Student: The target is the HTH HARE-type domain of the probable DNA-directed RNA polymerase subunit delta from Bacillus anthracis: CSMIEVVHSVLGDKRQATTFNELVQEIAQVLGLSQEQVNAKIAQFYTDLNIDGRFINLGENRWGLRSW

The starting binder is a nanobody, numbered sequentially along its chain, as is the target: QVQLQESGGGLVQAGGSLRLSCTTSGRTDRLILLSWFRQAPGEEREFVGAIQISNGRTDYADSVKGRFTISRDNAKNTFYLQMNSLKTEDTAVYYCAALARISHSSYDPYLYWGQGTQVTVSS

Where do they meet?

Tutor: Mostly along the target's helices. Binder Ile32, Leu33, Leu99 and Leu111 cover a patch formed by target Ile42, Ala43 and Tyr46, while binder Gln52 and Arg57 hydrogen-bond to target Gln44. In the binder's framework, Phe37 and Phe47 rest against target Asn50, and Glu44 forms a salt bridge with target Arg66. The CDR3 loop also reaches target Phe20, Asn21 and Gln35. All these structures and outcomes are computed, and only experiments could confirm them.

Student: The starting design is our first reference. I claim that R101Y/L111E binds about as well. True or false?

Tutor: False; it is predicted to bind better and becomes the reference. In CDR3, Arg101 only grazes target Asn39, whereas tyrosine hydrogen-bonds to it. Binder Glu111 keeps leucine's contact with target Tyr46 and adds hydrogen bonds to target Tyr46 and Asn57. Both replacements find polar partners, so either could account for the gain.

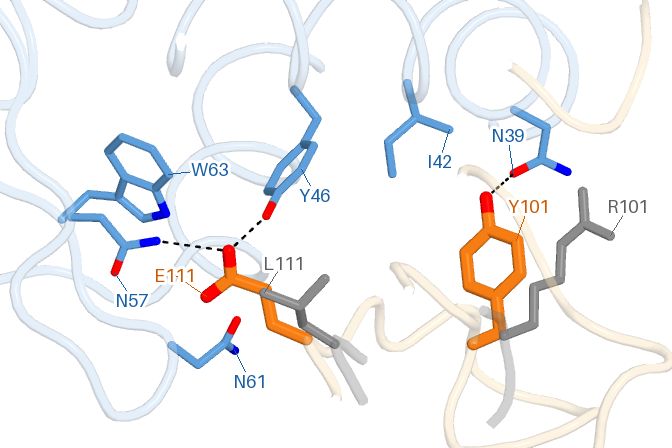
R101Y/L111E is shown with old side chains in gray, new ones in orange, and target residues, including Asn39, Tyr46 and Asn57, in blue. Only one of the repeated predictions is pictured each time, with dashes for its possible hydrogen bonds; the text goes by what most predictions agree on, which may be fewer bonds.

Student: If Y101T were built, would it beat the new reference?

Tutor: Probably not; it is expected to fall short, so Tyr101 stays. Threonine loses the hydrogen bond to target Asn39 and finds no lasting contact. It also has a hydroxyl, but presumably on too short a side chain to span the gap.

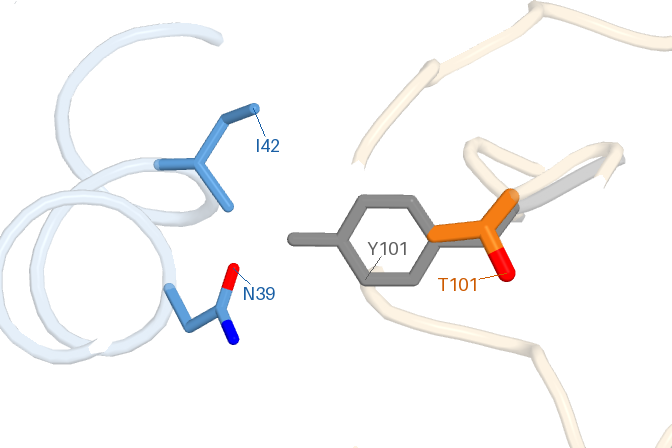
Y101T is shown beside target Asn39 and Ile42.

Student: Does D59Y/Y107H damage binding?

Tutor: It doesn't; predicted binding is stable, and the reference stands. In CDR2, Tyr59 keeps aspartate's contact with target Thr47 and extends to target Gln44, while binder Gln52 loses its hydrogen bond there. In CDR3, Tyr107 lies against target Gln35 and Asn39, but the smaller histidine meets only Gln35. These changes may offset each other or simply matter little.

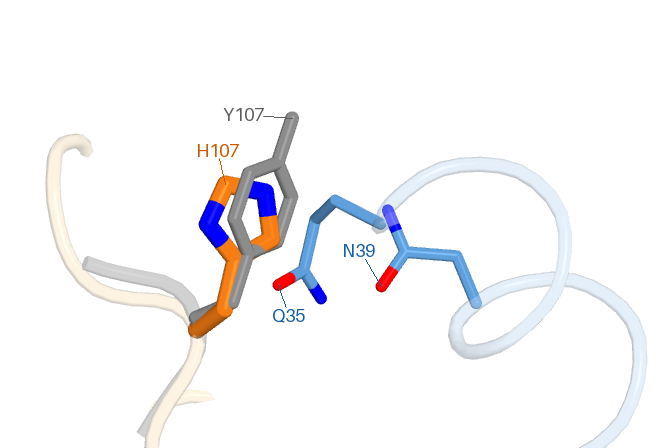
Y107H is shown beside target Gln35 and Asn39.

Student: True or false: R57Q/D59H and the reference bind about equally?

Tutor: True, by prediction, so neither replacement is kept. Binder residue 57 only brushes target Gln44 in either design, and His59 sits against target Thr47 as aspartate does. Binder Gln52 again loses its hydrogen bond, while binder Tyr110 gains one to target Asn61. The two CDR2 charges seem dispensable, at least when replaced together.

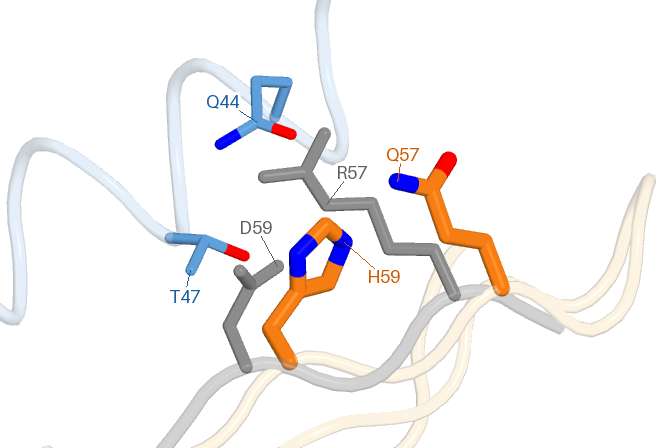
R57Q/D59H is shown with target Gln44 and Thr47.

Student: Would a Y107N variant outperform the reference?

Tutor: Probably not; they come out even, and we keep tyrosine. Asparagine holds the contact with target Gln35 and gives up the one with target Asn39. This suggests that position 107 does not need an aromatic ring.

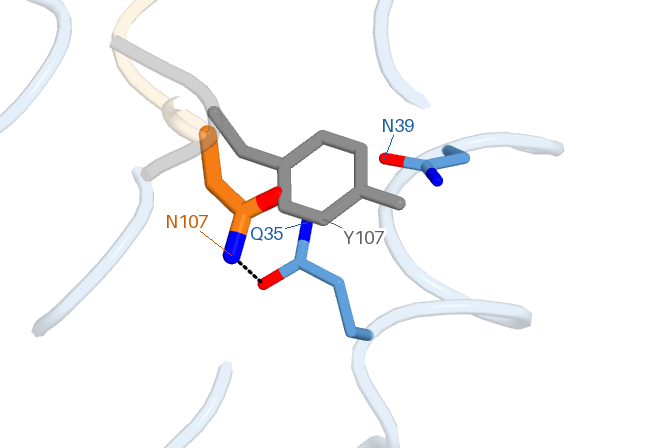
Y107N is shown with target Gln35 and Asn39.

Student: Assess whether A50V harms binding.

Tutor: It doesn't; computed binding holds steady, and the reference is unchanged. Ala50 in CDR2 hardly reaches target Thr47, while valine's extra methyl groups settle against it. That closer fit brings no evident benefit.

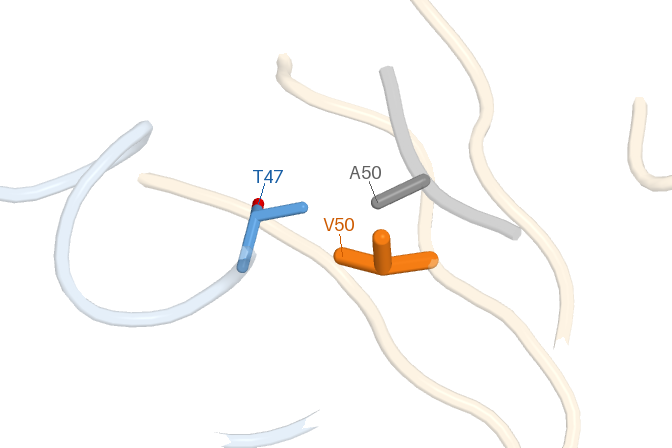
A50V is shown next to target Thr47.

Student: My claim for this round is that Q52V/P109L matches the reference. Does it hold?

Tutor: No; predicted binding is far worse, and the pair is dropped. In the reference, binder Gln52 touches target Ala43 and hydrogen-bonds to target Gln44, while binder Pro109 nestles against target Phe20, Asn21 and Ile42. Valine's side chain cannot hydrogen-bond, and leucine is bulkier than proline and restrains a loop less. However, the variant cannot be placed reliably on the target, so there are no new contacts to explain the loss.

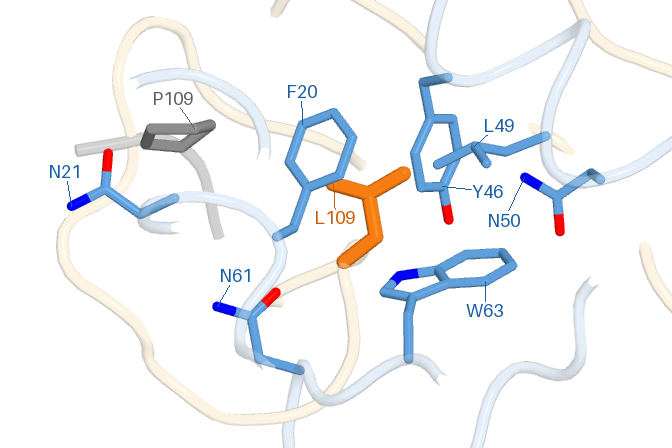
P109L is shown with the variant laid onto the earlier design's pose, near target Phe20, Asn21 and Tyr46.

Student: Supposing Y107F were made, would it bind better?

Tutor: Probably not; the two are predicted to be level, so Tyr107 remains. Phenylalanine lies against target Gln35 and Asn39 just as tyrosine does, which suggests that the hydroxyl contributes little.

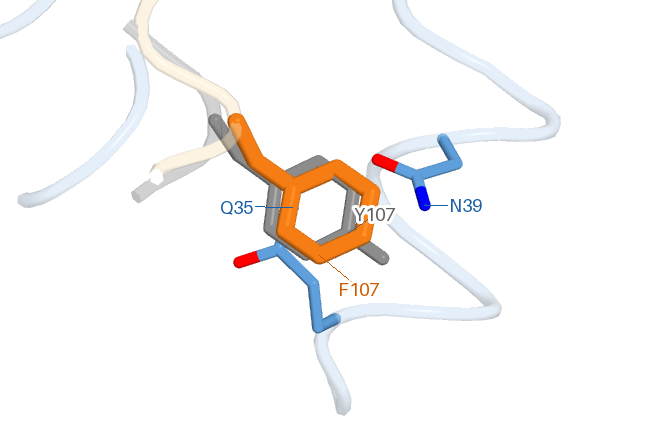
Y107F is shown alongside target Gln35 and Asn39.

Student: Is P109T harmful to binding?

Tutor: It isn't; predicted binding improves, and this becomes the reference. Proline rests against target Phe20, Asn21 and Ile42, whereas threonine makes both backbone and side-chain hydrogen bonds with Asn21. Its hydroxyl plausibly suits that amide better than a nonpolar ring does. Neighbouring shifts may contribute too: binder Tyr101 now meets target Ile42, and binder Tyr107 trades target Asn39 for Val24 and Val38, though binder Leu99 leaves target Phe20.

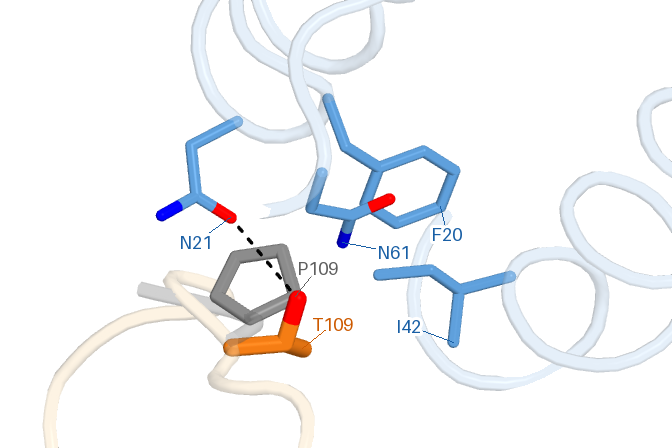
P109T is shown among target Phe20, Asn21, Ile42 and Asn61.

Student: L33Y/T109Q binds about as well as that design. True or false?

Tutor: False; it is computed to bind far worse and is set aside. In CDR1, Tyr33 keeps leucine's contacts with target Ala43 and Tyr46 and adds a hydrogen bond to target Thr47. Binder Gln109 touches target Phe20 and Ile42 but retains only the backbone bond to target Asn21. Binder Phe37 also parts from target Asn50. Crowding at 33 or the missing bond at 109 could be responsible.

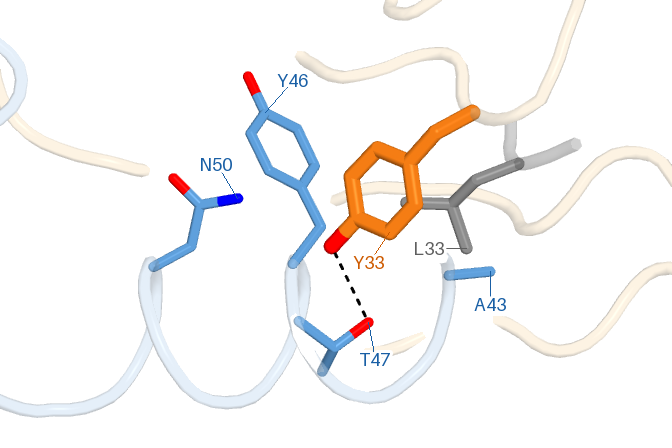
L33Y is shown with target Ala43, Tyr46, Thr47 and Asn50.

Student: If someone built L33K/A50G, would it come out ahead?

Tutor: Probably not; it is expected to fall far short, so the reference holds. Binder Lys33 gives up target Tyr46 and hydrogen-bonds to target Thr47, while Gly50 loses alanine's faint touch on that threonine. Binder Gln52 and Arg57 also lose their bonds to target Gln44. Putting a charge on a nonpolar patch may be costly, though glycine could also loosen CDR2.

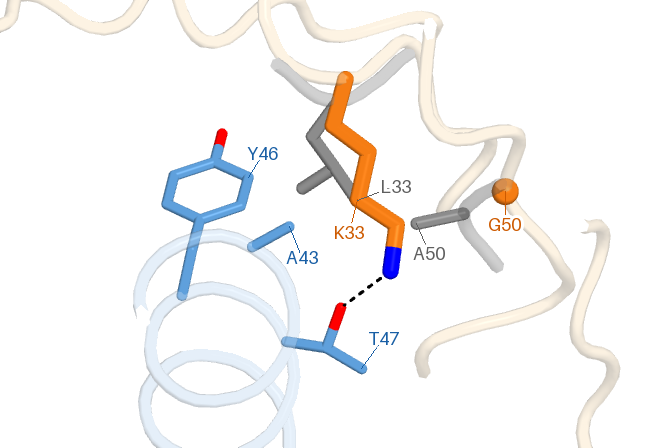
L33K/A50G is shown beside target Ala43, Tyr46 and Thr47.

Student: Tell me whether D59L/L99Y hurts binding.

Tutor: It does; modelled binding suffers badly, and we keep neither replacement. Binder Leu59 still touches target Thr47, but binder Tyr99 lies against target Phe20 instead of Tyr46, and several nearby CDR3 contacts disappear. Since position 59 accepts other side chains in earlier rounds, the larger ring at 99 is the likelier cause, although it is not tested alone.

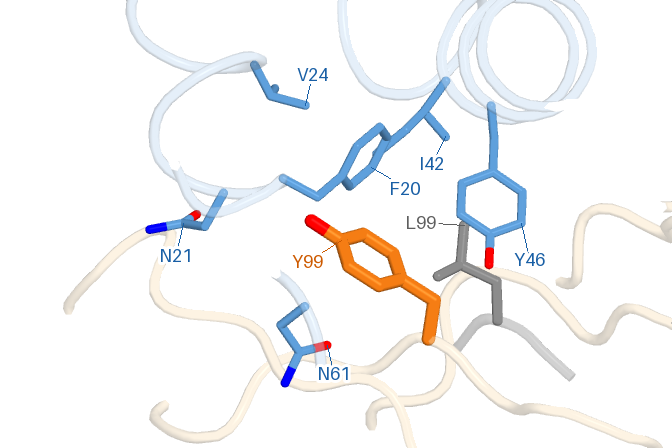
L99Y is shown among target Phe20, Ile42 and Tyr46.

Student: Suppose I say L33M/A50Y ties with the reference. True or false?

Tutor: False; its predicted binding is far weaker, so it is discarded. Binder Met33 keeps leucine's partners, target Ala43 and Tyr46. Binder Tyr50 presses against target Thr47, which binder Asp59 no longer touches, and binder Gln52 and Thr109 lose side-chain hydrogen bonds. A large ring in alanine's place may wedge the surfaces apart, but methionine could share the blame.

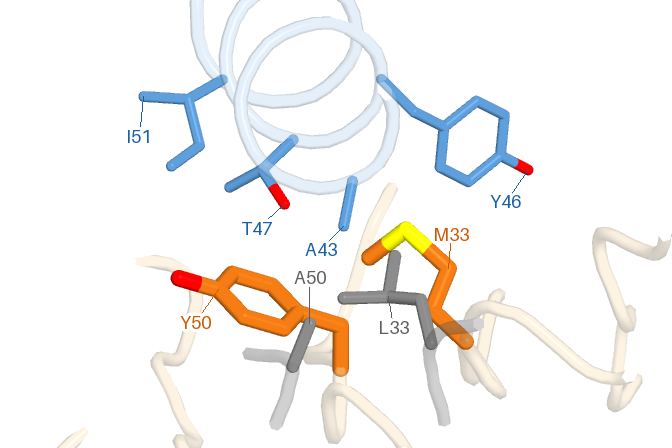
L33M/A50Y is shown with target Ala43, Tyr46, Thr47 and Ile51.

Student: Assuming S105I/E111L were built, would it beat the reference?

Tutor: Most likely, yes, and it becomes the new reference. Binder Ser105 skims target Gln35, while isoleucine has no stable target contact. Position 111 returns to leucine, losing glutamate's hydrogen bond to target Tyr46 but still lying against it and target Asn61. Binder Leu99 also regains target Phe20. Leucine may be easier to bury beside an aromatic ring than a charge is, or Ile105 may influence the loop's shape; this round cannot separate the two.

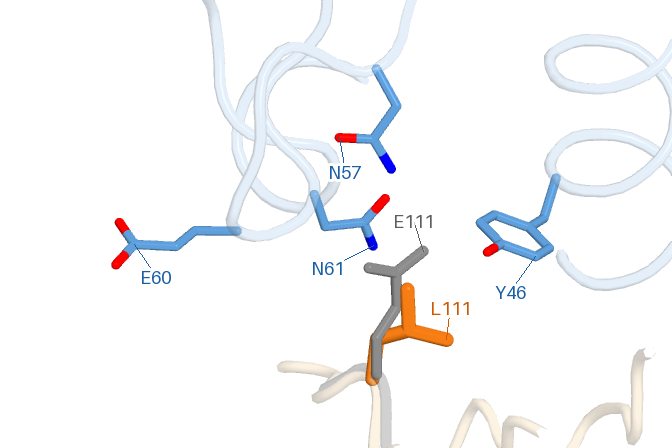
E111L is shown beside target Tyr46, Asn57, Glu60 and Asn61.

Student: Does L99D/Y107R weaken binding?

Tutor: It does; predicted binding drops sharply, and the reference stays. The nanobody adopts a different pose. Binder residue 99 leaves target Phe20 and Tyr46 to hydrogen-bond with target Gln44 and Thr47, while binder residue 107 leaves target Gln35 and Asn39 and merely grazes target Ile51. Aspartate seems a poor substitute for leucine against aromatic rings, although the arginine may also matter.

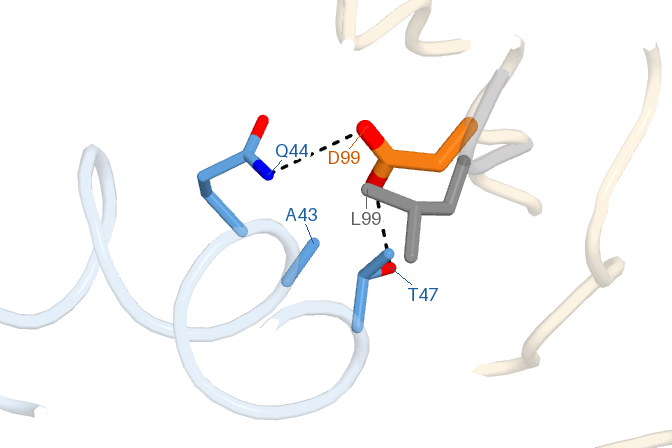
L99D is shown with the old binder laid onto the new pose, near target Ala43, Gln44 and Thr47.

Student: I claim Y101Q leaves binding about where it is. True?

Tutor: True, as computed, and Tyr101 is retained. Glutamine preserves the hydrogen bond to target Asn39. Binder His104 and Ser106 gain backbone bonds to target Asn39 and Gln25 respectively, while binder Leu99 loses target Phe20. Taken with the threonine result, this suggests that reaching Asn39 with a hydrogen bond matters more than having a ring.

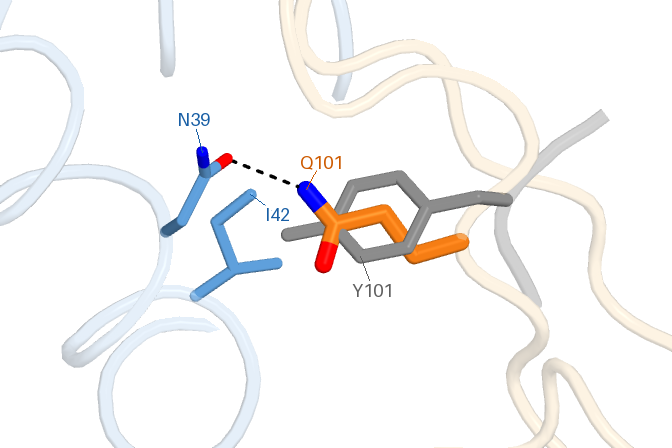
Y101Q is shown with target Asn39 and Ile42.

Student: Would Q52L/D59H, once made, surpass the reference?

Tutor: Probably not; it is predicted to trail far behind and is not kept. Binder His59 still meets target Thr47, and Leu52 still meets target Ala43 but cannot hydrogen-bond to target Gln44. Binder Arg57 and Thr109 also lose bonds, to target Gln44 and Asn21 respectively. Histidine at 59 is tolerated earlier, which points toward Leu52. Yet the Gln52 bond also vanishes in rounds that end level, so its loss alone is an incomplete explanation.

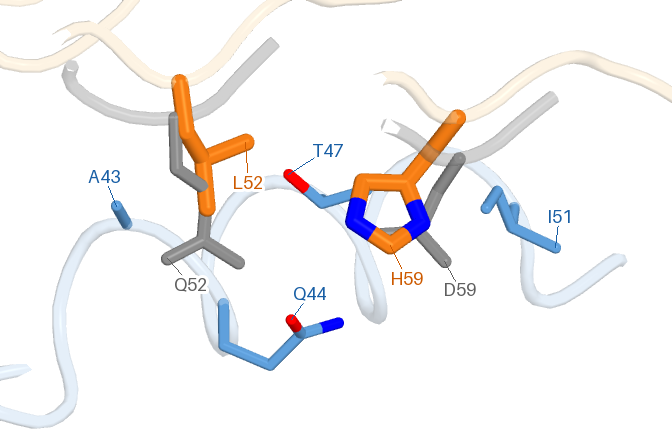
Q52L/D59H is shown among target Ala43, Gln44, Thr47 and Ile51.

Student: Assess whether L33V/Q52W damages binding.

Tutor: It does; predicted binding suffers, and the pair is left out. Binder Val33 keeps the contacts with target Ala43 and Tyr46. Binder Trp52 lies against target Ala43 and Gln44, exchanging glutamine's hydrogen bond to Gln44 for one to target Thr47, and binder Ser35 gains a bond to target Tyr46. These contacts do not readily explain the decline.

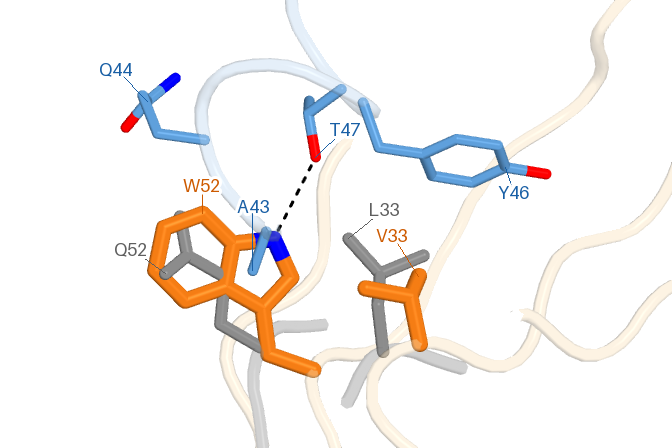
L33V/Q52W is shown with target Ala43, Gln44, Tyr46 and Thr47.

Student: Which design is best overall?

Tutor: It is the starting nanobody with R101Y/S105I/P109T, and it is predicted to bind far better than the start, with a confidently modelled interface: QVQLQESGGGLVQAGGSLRLSCTTSGRTDRLILLSWFRQAPGEEREFVGAIQISNGRTDYADSVKGRFTISRDNAKNTFYLQMNSLKTEDTAVYYCAALAYISHISYDTYLYWGQGTQVTVSS

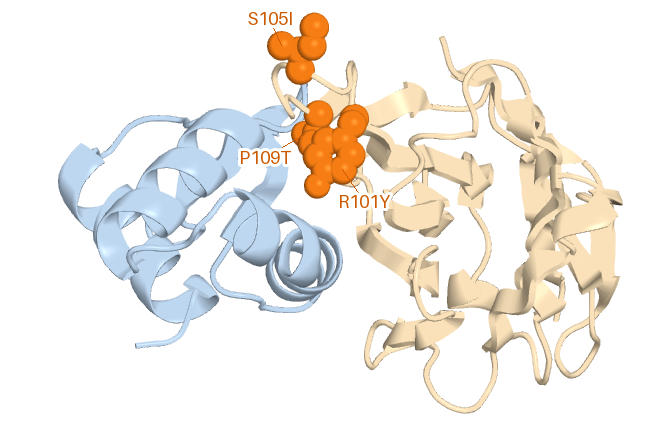
The final complex is shown with the target in pale blue, the binder in pale orange, and side chains that differ from the start as orange spheres.

Student: So what does this target want from a binder?

Tutor: The predictions favor a nonpolar centre of moderate size, with binder Ile32, Leu33, Leu99 and Leu111 covering target Phe20, Ile42, Ala43 and Tyr46. Around it they favor polar groups of suitable reach: threonine at 109 for target Asn21, tyrosine or glutamine at 101 for target Asn39, and probably glutamine at 52 beside target Gln44. Binder Phe37, Phe47 and Glu44 also form part of the interface, but no round varies them.

There is more freedom at binder position 107, where phenylalanine, histidine and asparagine are tolerated, and some at 57 and 59. Position 50 accepts alanine or valine, and the contribution of Ile105 remains unclear.

The predictions argue against a short side chain at 101. They also disfavor charges or large rings at 33 and 99, tyrosine at 50, and hydrophobic replacements at 52, though those warnings all come from paired replacements and are less certain for any single position.